# Side-chain changes in a nanobody against a B3/B4 domain protein

Our target is a B3/B4 tRNA-binding domain-containing protein from Spirochaetota.

Here is its sequence: MDTQLIFDADESLKGLSIGVVEVKGLDWSAASTEGSYDKTLVDALADAKTKGEALVSASRKAAVRSMLRHGAYKPAGRAKPSSEYLLQALLEDDFPSVNHFVDAVNVVSLVSGYPISIIDLEKAGSDLILRRARAGENYIFNAGGQTIDLADLLCVCRRAEGASAGVYTPTANPVRDSMATKIFPGASSAVAFIYAPVGAENADLESACARLAEYLGQASAGAEWRVIAIK

And here is the starting nanobody, numbered sequentially rather than by an antibody scheme: QVQLQESGGGLVQAGGSLRLSCAASGFTSIPAVSGWYRQAPGKEREFVAAIYDDGDTDYADSVKGRFTISRDNAKNTVYLQMNSLKPEDTAVYYCAANKYGASTEFKYWGQGTQVTVSS

Predicted starting complex, target first:
């Protein structure tokens, strides 16, 4: 809670902006649970449904995919950005419901078109970097022990426990987050990352950050946000 | 309502083969992902294999090269071909599916089918 978050980007990265939303004092007694949504989320989903396919422009979807594409990584199949499923699920009345914090992330991701990760800040630690994952890097992303091959994915990486400076391991990415830092009931603080292309859309990224902070703040002591441009 | 039903389990000698089937009903479209999990006595349920709506597949290291997952979209049925079976493959095998790939945990589960591999 009182530890300041250090978040740097690898110097080889270019052409993206990252929204960083830090939330403290998560109130699980006030948070909605699976099968329900807070009223503001219900209203946002209803509005998004009326806009349908016009909710997120084709140019934004293409810019997000272009930002993510790197080396051998292809945003297809199991490697599609997490944001790409949400509109179809909404239109079929099957939008995911997990808990207030995850649901807020999914609603903002839906309406902005940006993929968003959220991780347990206490498990992740306060020393994080953004970089492309290397060949051979992977992590477990679900309770069944299924892994994701991370090579060439844009990843938030945490400092390995007990390691010297400069040793970082992936813990989140725009496709799937690590089980090691996944938020569950009992988490006290979290940090969310909104992955966006750099350029004229920075005001939309700031709006997404502000909206996410507002939603997270409904069941927490508060949320703060900033944008980091990586040119 | 979504229902998943496994079949094809049984008793087989080590080195043998079995083919499991999972018939799905109640989906309006091809699920984003379908898969197989297993649970041995006294152990946690573990991932075995998955197949995605674009045909891409994923396998646990312990079964890679021996097991093959496939799908017949016309029959809405997912298969697990299990070759070179070992006693450690003995478990209840569960079919699982999600409508959308955004979820990290599988939402729909079958009842399970027993596979027993004798030495």
């Amino acid at each position: 809670m009182d530890t300041q978050l250090i978040f740097d980007a690898d110097e080889s990265l270019k052409g993206l902006s990252i929204g960083v939303v830090e939330v403290k004092g998560l109130d699980w007694s006030a948070a909605s649970t699976e099968g329900s949504y807070d009223k503001t989320l219900v209203d946002a989903l209803a509005d998004a449904k009326t806009k349908g396919e016009a909710l997120v422009s084709a140019s934004r979807k293409a810019a997000v995919r272009s930002m993510l594409r790197h080396g051998a990584y292809k945003p297809a199949g199991r490697a599609k950005p997490s944001s790409e499923y949400l509109l179809q699920a909404l239109l079929e009345d099957d939008f995911p419901s997990v808990n207030h914090f995850v649901d807020a992330v999914n609603v903002v991701s839906l309406v902005s078109g940006y993929p968003i990760s959220i991780i347990d800040l206490e498990k992740a630690g306060s020393d994080l970097i953004l970089r492309r994952a290397r060949a051979g890097e992977n992590y477990i992303f679900n309770a069944g022990g299924q892994t994701i091959d991370l090579a060439d994915l844009l990843c938030v990486c945490r400092r390995a426990e007990g390691a010297s400076a400069g040793v970082y391991t992936p813990t989140a990415n725009p496709v799937r987050d690590s089980m090691a830092t996944k938020i569950f009931p009992g988490a006290s603080s979290a940090v969310a990352f909104i992955y966006a292309p750099v350029g004229a859309e920075n005001a939309d990224l700031e709006s997404a950050c502000a909206r996410l902070a507002e939603y997270l703040g409904q069941a927490s002591a508060g949320a703060e946000w900033r944008v980091i441009a990586i040119k | 309502q979504v229902q998943l039903q496994e079949s094809g389990g049984g008793l087989v000698q080590a080195g043998g083969s079995l083919r499991l089937s999972c018939a799905a009903s109640g989906f309006t479209s091809i699920p984003a992902v379908s898969g197989w999990y297993r649970q041995a006595p006294g152990k946690e349920r573990e991932f075995v294999a998955a197949i995605y709506d674009d045909g891409d597949t994923d396998y646990a290291d312990s079964v890679k090269g021996r097991f093959t997952i496939s799908r017949d979209n016309a029959k809405n049925t997912v298969y697990l071909q299990m070759n070179s079976l070992k006693p450690e493959d003995t478990a209840v095998y569960y079919c699982a599916a999600n409508k959308y790939g955004a979820s990290t945990e599988f939402k729909y589960w079958g009842q399970g089918t027993q596979v027993t591999v004798s030495s």

All the structures and binding effects we discuss come from computation, and none has been measured.

## 1. D56N and G101L

We begin with D56N in the binder's CDR2 and G101L in its CDR3, and the modelled interaction gets stronger. Position 56 trades its salt bridge with target R78 for simple packing, and binder D54 loses a hydrogen bond to target G77.

The leucine keeps glycine's backbone hydrogen bond to target R176 and adds a side chain that rests against R78 and Y85. That extra packing plausibly outweighs the losses, though we cannot separate the substitutions. Both go into our working design, the best so far.

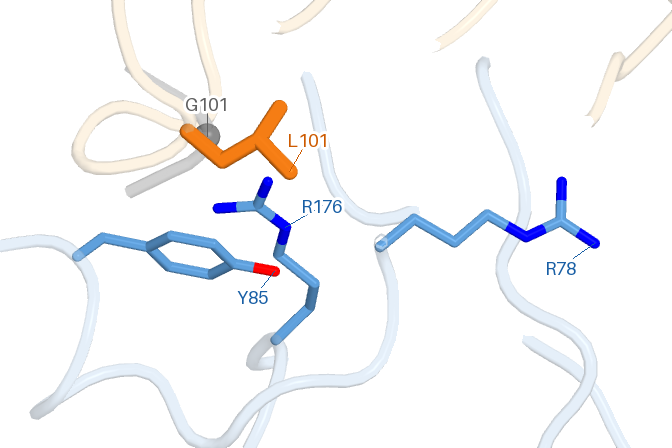
G101L, with the old residue in gray, the new one in orange, and target R78, Y85 and R176 in blue. Dashes in these pictures mark polar contacts in a single prediction; a bond that most other predictions lack is treated as absent in the text.

## 2. E105S

Next comes E105S in CDR3, which is computed to be unfavorable. The glutamate lies against target N142 and A143, hydrogen-bonds to the A143 backbone and forms a salt bridge with K182. With serine, the complex cannot be placed reliably. Presumably a short, neutral side chain cannot do the same work.

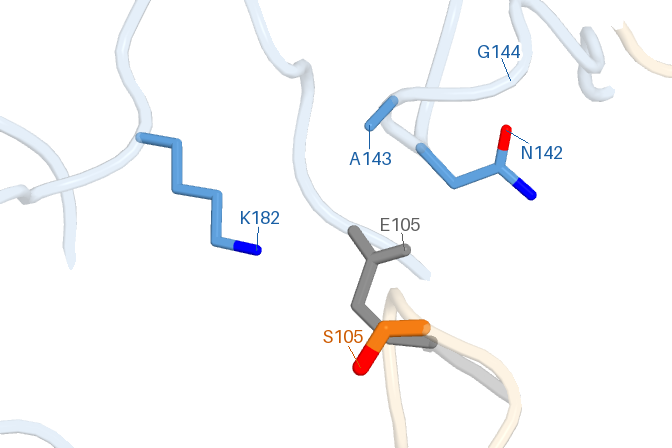
E105S beside target N142, A143, G144 and K182.

## 3. Y52W

With Y52W in CDR2, the modelled interaction gets weaker. Tyrosine packs against target R78 and hydrogen-bonds to Q146. We have no trustworthy structure for the tryptophan variant, but its larger ring and missing hydroxyl probably fit that arrangement poorly. We keep tyrosine.

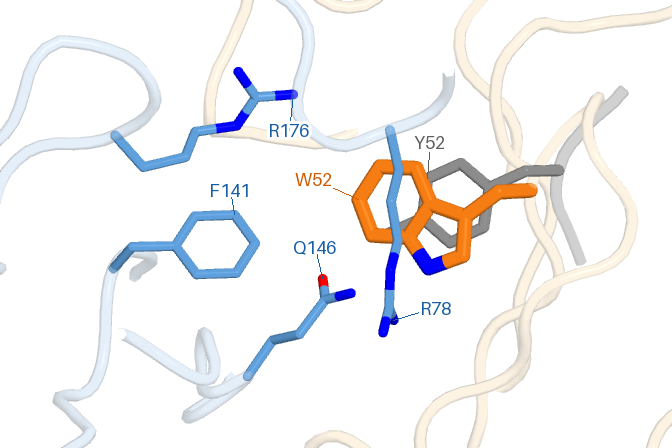
Y52W among target R78, F141, Q146 and R176.

## 4. A50I and E105K

Now take A50I in CDR2 together with E105K. The pair is computed to be strongly unfavorable, and the binding geometry becomes uncertain. Binder A50 only grazes target Q146, whereas E105 pairs with target K182, so a lysine there could turn attraction into repulsion. Crowding by isoleucine may also contribute, and neither substitution stays.

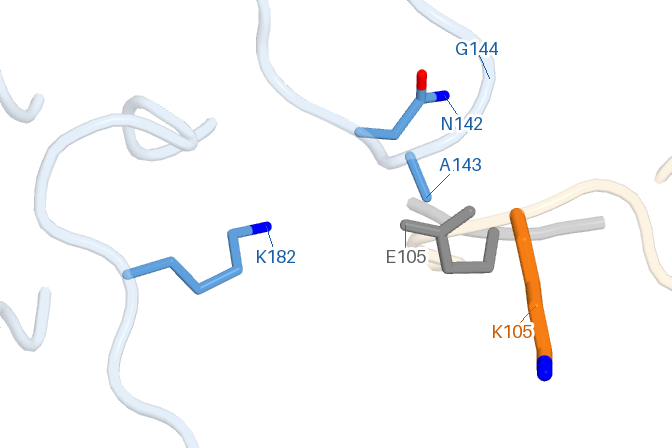
E105K near target N142, A143, G144 and K182.

## 5. S103M

S103M, in CDR3, leaves the modelled interaction essentially unchanged. Serine makes only glancing contact with target P96 and R176. The methionine variant gains a backbone hydrogen bond to R176, but binder A102 and T104 lose their packing against P96 and R176, respectively. These changes may cancel, and we stay with serine.

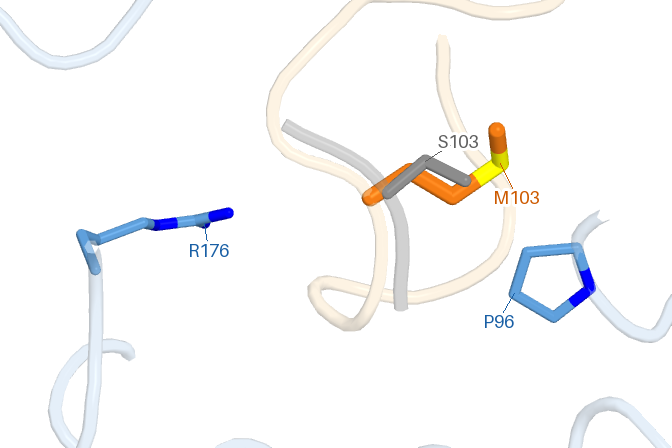
S103M with target P96 and R176.

## 6. N56S and F106Y

Here N56S in CDR2 comes with F106Y in CDR3, a combination computed to be favorable. Where asparagine merely leans on target R78, serine makes a hydrogen bond, a natural role for a hydroxyl beside arginine. Binder F106 has no persistent target contact, while tyrosine just reaches target N142 and Q146. Either could account for the gain, and both enter the working design.

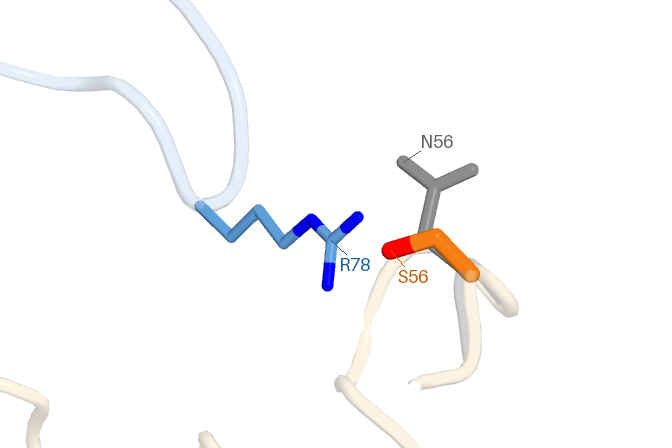
N56S next to target R78.

## 7. D54W

When we make D54W in CDR2, the modelled interaction gets much weaker. The aspartate only brushes target G77 and R78, so its contacts hardly explain so large a loss, and the variant gives no dependable structure. Perhaps the loop needs aspartate for its shape, or benefits from negative charge near R78.

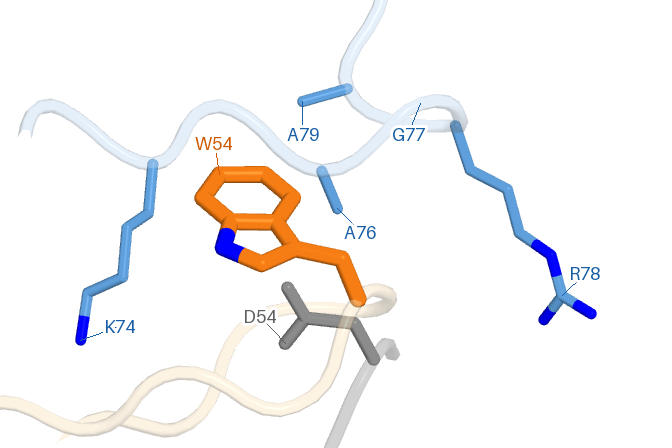
D54W alongside target K74, A76, G77, R78 and A79.

## 8. D58N and Y100R

Pairing D58N in CDR2 with Y100R in CDR3 is computed to be highly unfavorable. Binder D58 forms a salt bridge with target R78 and a hydrogen bond to Q146, while binder Y100 lies across target Q88, A89, E92 and D94.

Asparagine removes the charge behind that salt bridge. Arginine might seem suited to its acidic neighbors, but with no clear binding mode for this variant, we cannot tell which substitution does the damage.

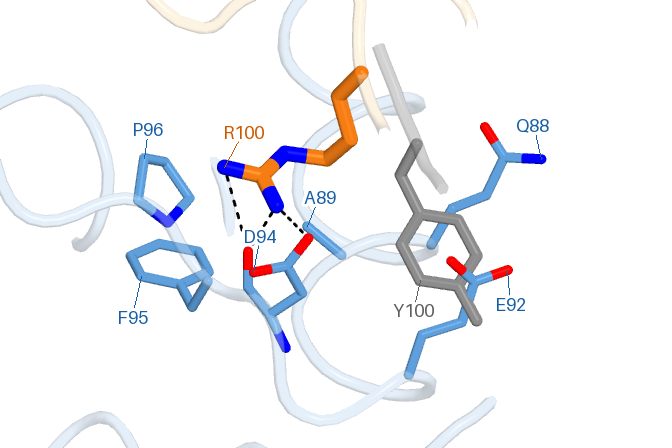
Y100R facing target Q88, A89, E92, D94, F95 and P96.

## 9. L101F and T104W

L101F and T104W put aromatic rings into CDR3, and the modelled interaction weakens. Phenylalanine still contacts target R78 and Y85 but loses the backbone hydrogen bond to R176. Tryptophan rests on target K182, giving up threonine's packing against F141 and R176 and its hydrogen bonds with N142 and K182. Binder E105 also loses packing against target N142 and A143, which suggests that the added bulk displaces the loop.

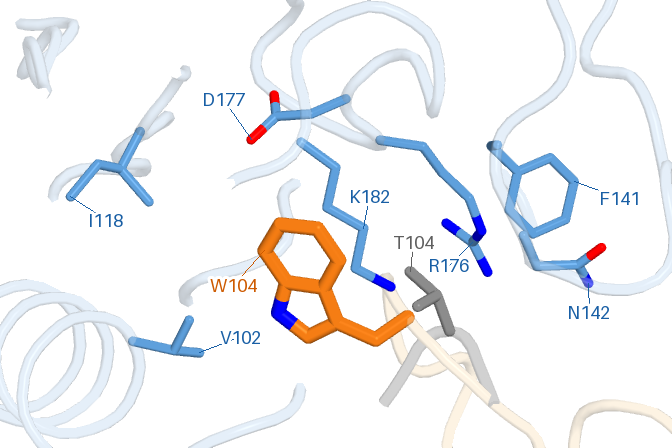
T104W amid target residues including F141, N142, R176 and K182.

## 10. D54G and Y106F

This variant combines D54G with Y106F, a return to the starting phenylalanine, and is computed to be very unfavorable. Position 54 loses its faint contact with target G77 and R78, and position 106 no longer reaches target N142. Such small differences do not explain the result. Glycine might loosen CDR2, but the lost tyrosine hydroxyl could matter too.

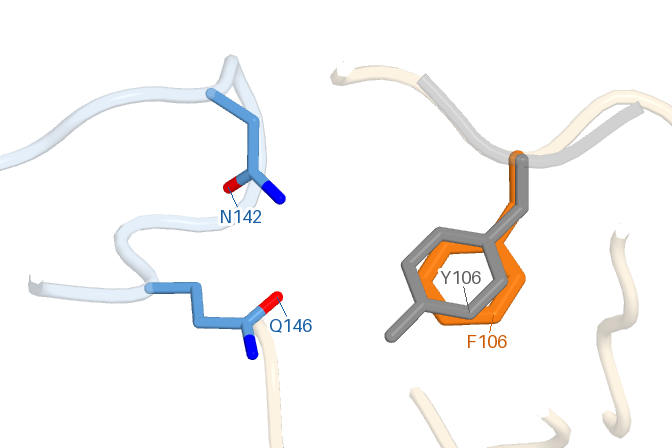
Y106F near target N142 and Q146.

## 11. L101R and K107R

With L101R and K107R, both in CDR3, the modelled interaction becomes far weaker. Position 107 retains its salt bridge with target D94. Arginine at 101 keeps the packing against target R78 and Y85 and hydrogen-bonds to the R78 backbone, but it loses the backbone bond to R176 and brings positive charge close to that arginine.

The binder shifts, and its S56 lets go of target R78. Repulsion is a likely cause, although the substitutions are not tested separately.

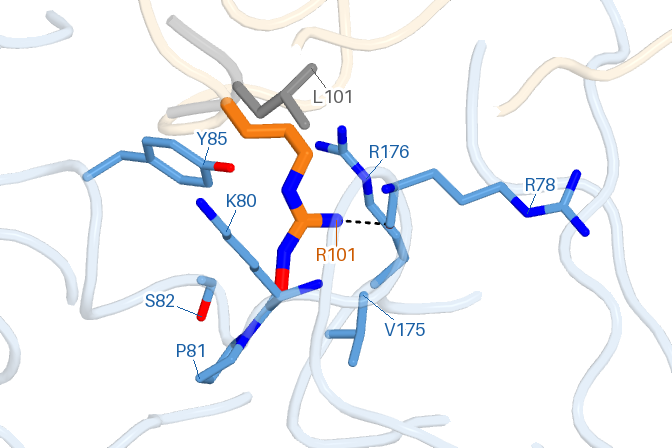
L101R surrounded by target residues including R78, K80, Y85 and R176.

## 12. A32E and T104G

A32E in CDR1 and T104G in CDR3 are together computed to be about neutral. Alanine has no lasting target contact, whereas glutamate forms a salt bridge with target K80. Glycine preserves the backbone hydrogen bond to target N142 but sheds threonine's contacts with F141, R176 and K182, and nearby CDR3 packing rearranges. A gain may be offsetting a loss. The working design stays as it is.

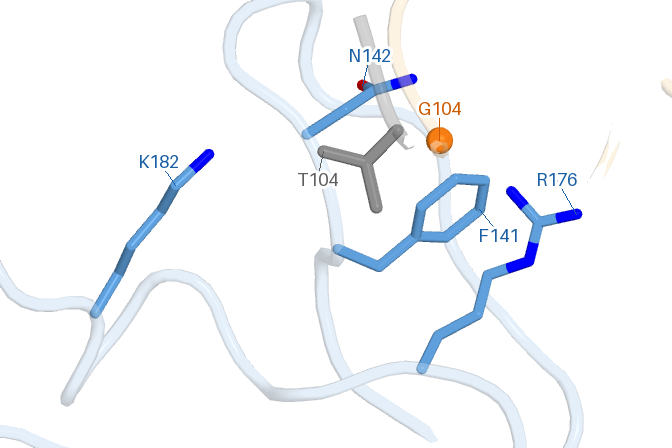
T104G with target F141, N142, R176 and K182.

## 13. Y52L

Back in CDR2, Y52L makes the modelled interaction much weaker, and no convincing complex emerges. Leucine has neither the flat ring that tyrosine offers target R78 nor a hydroxyl for Q146. Since tryptophan also falls short, we can infer that this site prefers tyrosine's particular combination of shape and hydrogen bonding.

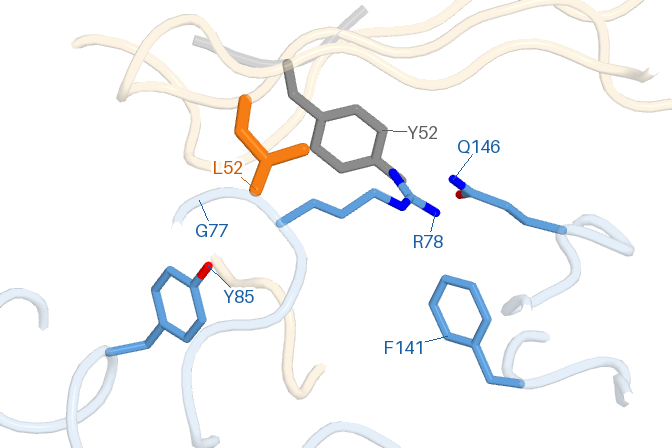
Y52L among target G77, R78, Y85, F141 and Q146.

## 14. Y100T

In CDR3, Y100T makes the modelled interaction much stronger. Threonine maintains the packing against Q88, A89 and E92 on the target's helix, and it hydrogen-bonds to D94, which tyrosine only rests against in the working design. Binder K99 also settles against D94.

Elsewhere, binder Y37 loses packing against target G144, and binder E105 loses its salt bridge with target K182. A compact hydroxyl-bearing residue apparently fits well enough to outweigh those costs. We carry T100 forward.

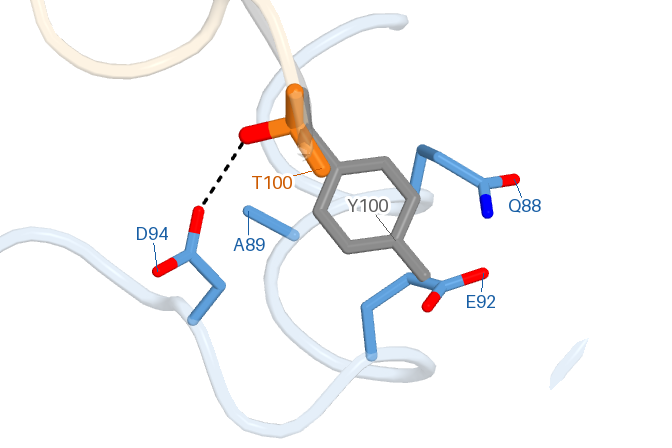
Y100T facing target Q88, A89, E92 and D94.

## 15. L101Y and A102V

Enlarging neighboring CDR3 residues through L101Y and A102V is computed to be strongly unfavorable. Tyrosine retains leucine's contacts and adds target G77. Valine keeps alanine's contacts with target Y85, L86 and P96 and adds A89. The contacts alone give no reason for the loss, although crowding in an already snug site is possible.

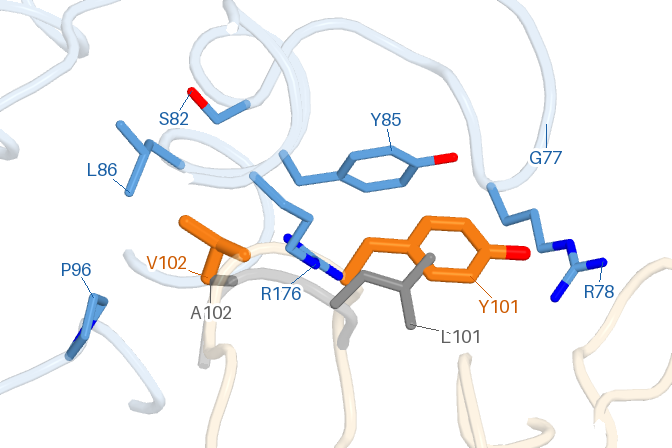
L101Y and A102V with target residues including G77, R78, Y85, L86 and P96.

## 16. D54Q and T104M

With D54Q and T104M, the modelled interaction gets weaker. Glutamine skims target G77 and R78 much as aspartate does, and methionine preserves the packing against target F141 and R176 and the backbone bond to N142. Binder Y37 and E105 regain the contacts lost with Y100T, while binder S56 loses its hydrogen bond to target R78. This mixed picture identifies no clear cause, and we keep neither substitution.

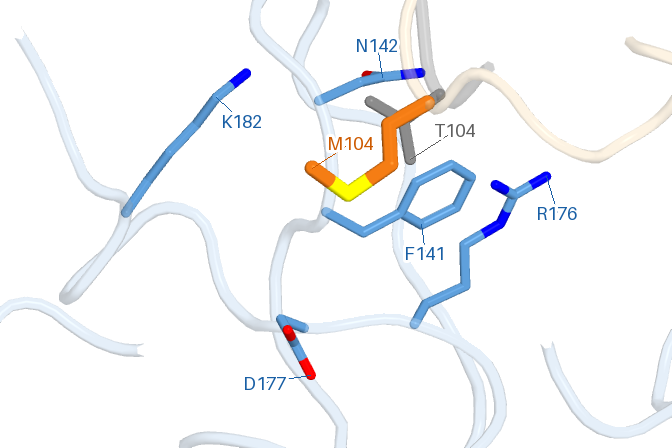
T104M beside target F141, N142, R176, D177 and K182.

## What this target wants from a binder

The best design overall is variant 14, which carries D56S, Y100T, G101L and F106Y relative to the start. Its modelled interaction is much stronger than the starting nanobody's, and its interface is predicted with confidence.

Here is its sequence: QVQLQESGGGLVQAGGSLRLSCAASGFTSIPAVSGWYRQAPGKEREFVAAIYDDGSTDYADSVKGRFTISRDNAKNTVYLQMNSLKPEDTAVYYCAANKTLASTEYKYWGQGTQVTVSS

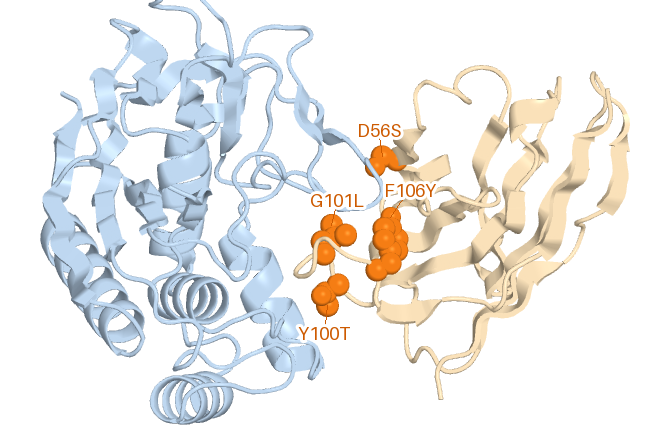
The whole final complex, with the target in pale blue, the binder in pale orange, and side chains that differ from the start as orange spheres.

Around target R78 and Q146, the predictions favor a CDR2 with tyrosine at 52, serine at 56 and aspartate at 58. They also favor keeping binder D54, since every variant replacing it fares worse. The framework contributes too, with Y37 hydrogen-bonding to target N142 and F47 pairing backbone to backbone with target G144.

In CDR3, they favor threonine at 100 beside the target's helix and D94, followed by leucine at 101 and a small alanine at 102 against target Y85. Threonine at 104 and glutamate at 105 hold the target's F141 to A143 stretch, tyrosine at 106 sits at the edge, and lysine at 107 pairs with target D94. The preferences at binder positions 52, 100 and 105 rest on single substitutions, while those drawn from pairs are less certain.

The predictions argue against positive charge at binder 101 or 105, near target R176 and K182, and against extra bulk at binder 101, 102 and 104. Overall, they favor modestly sized side chains with well-placed polar groups over larger ones that simply touch more of the target.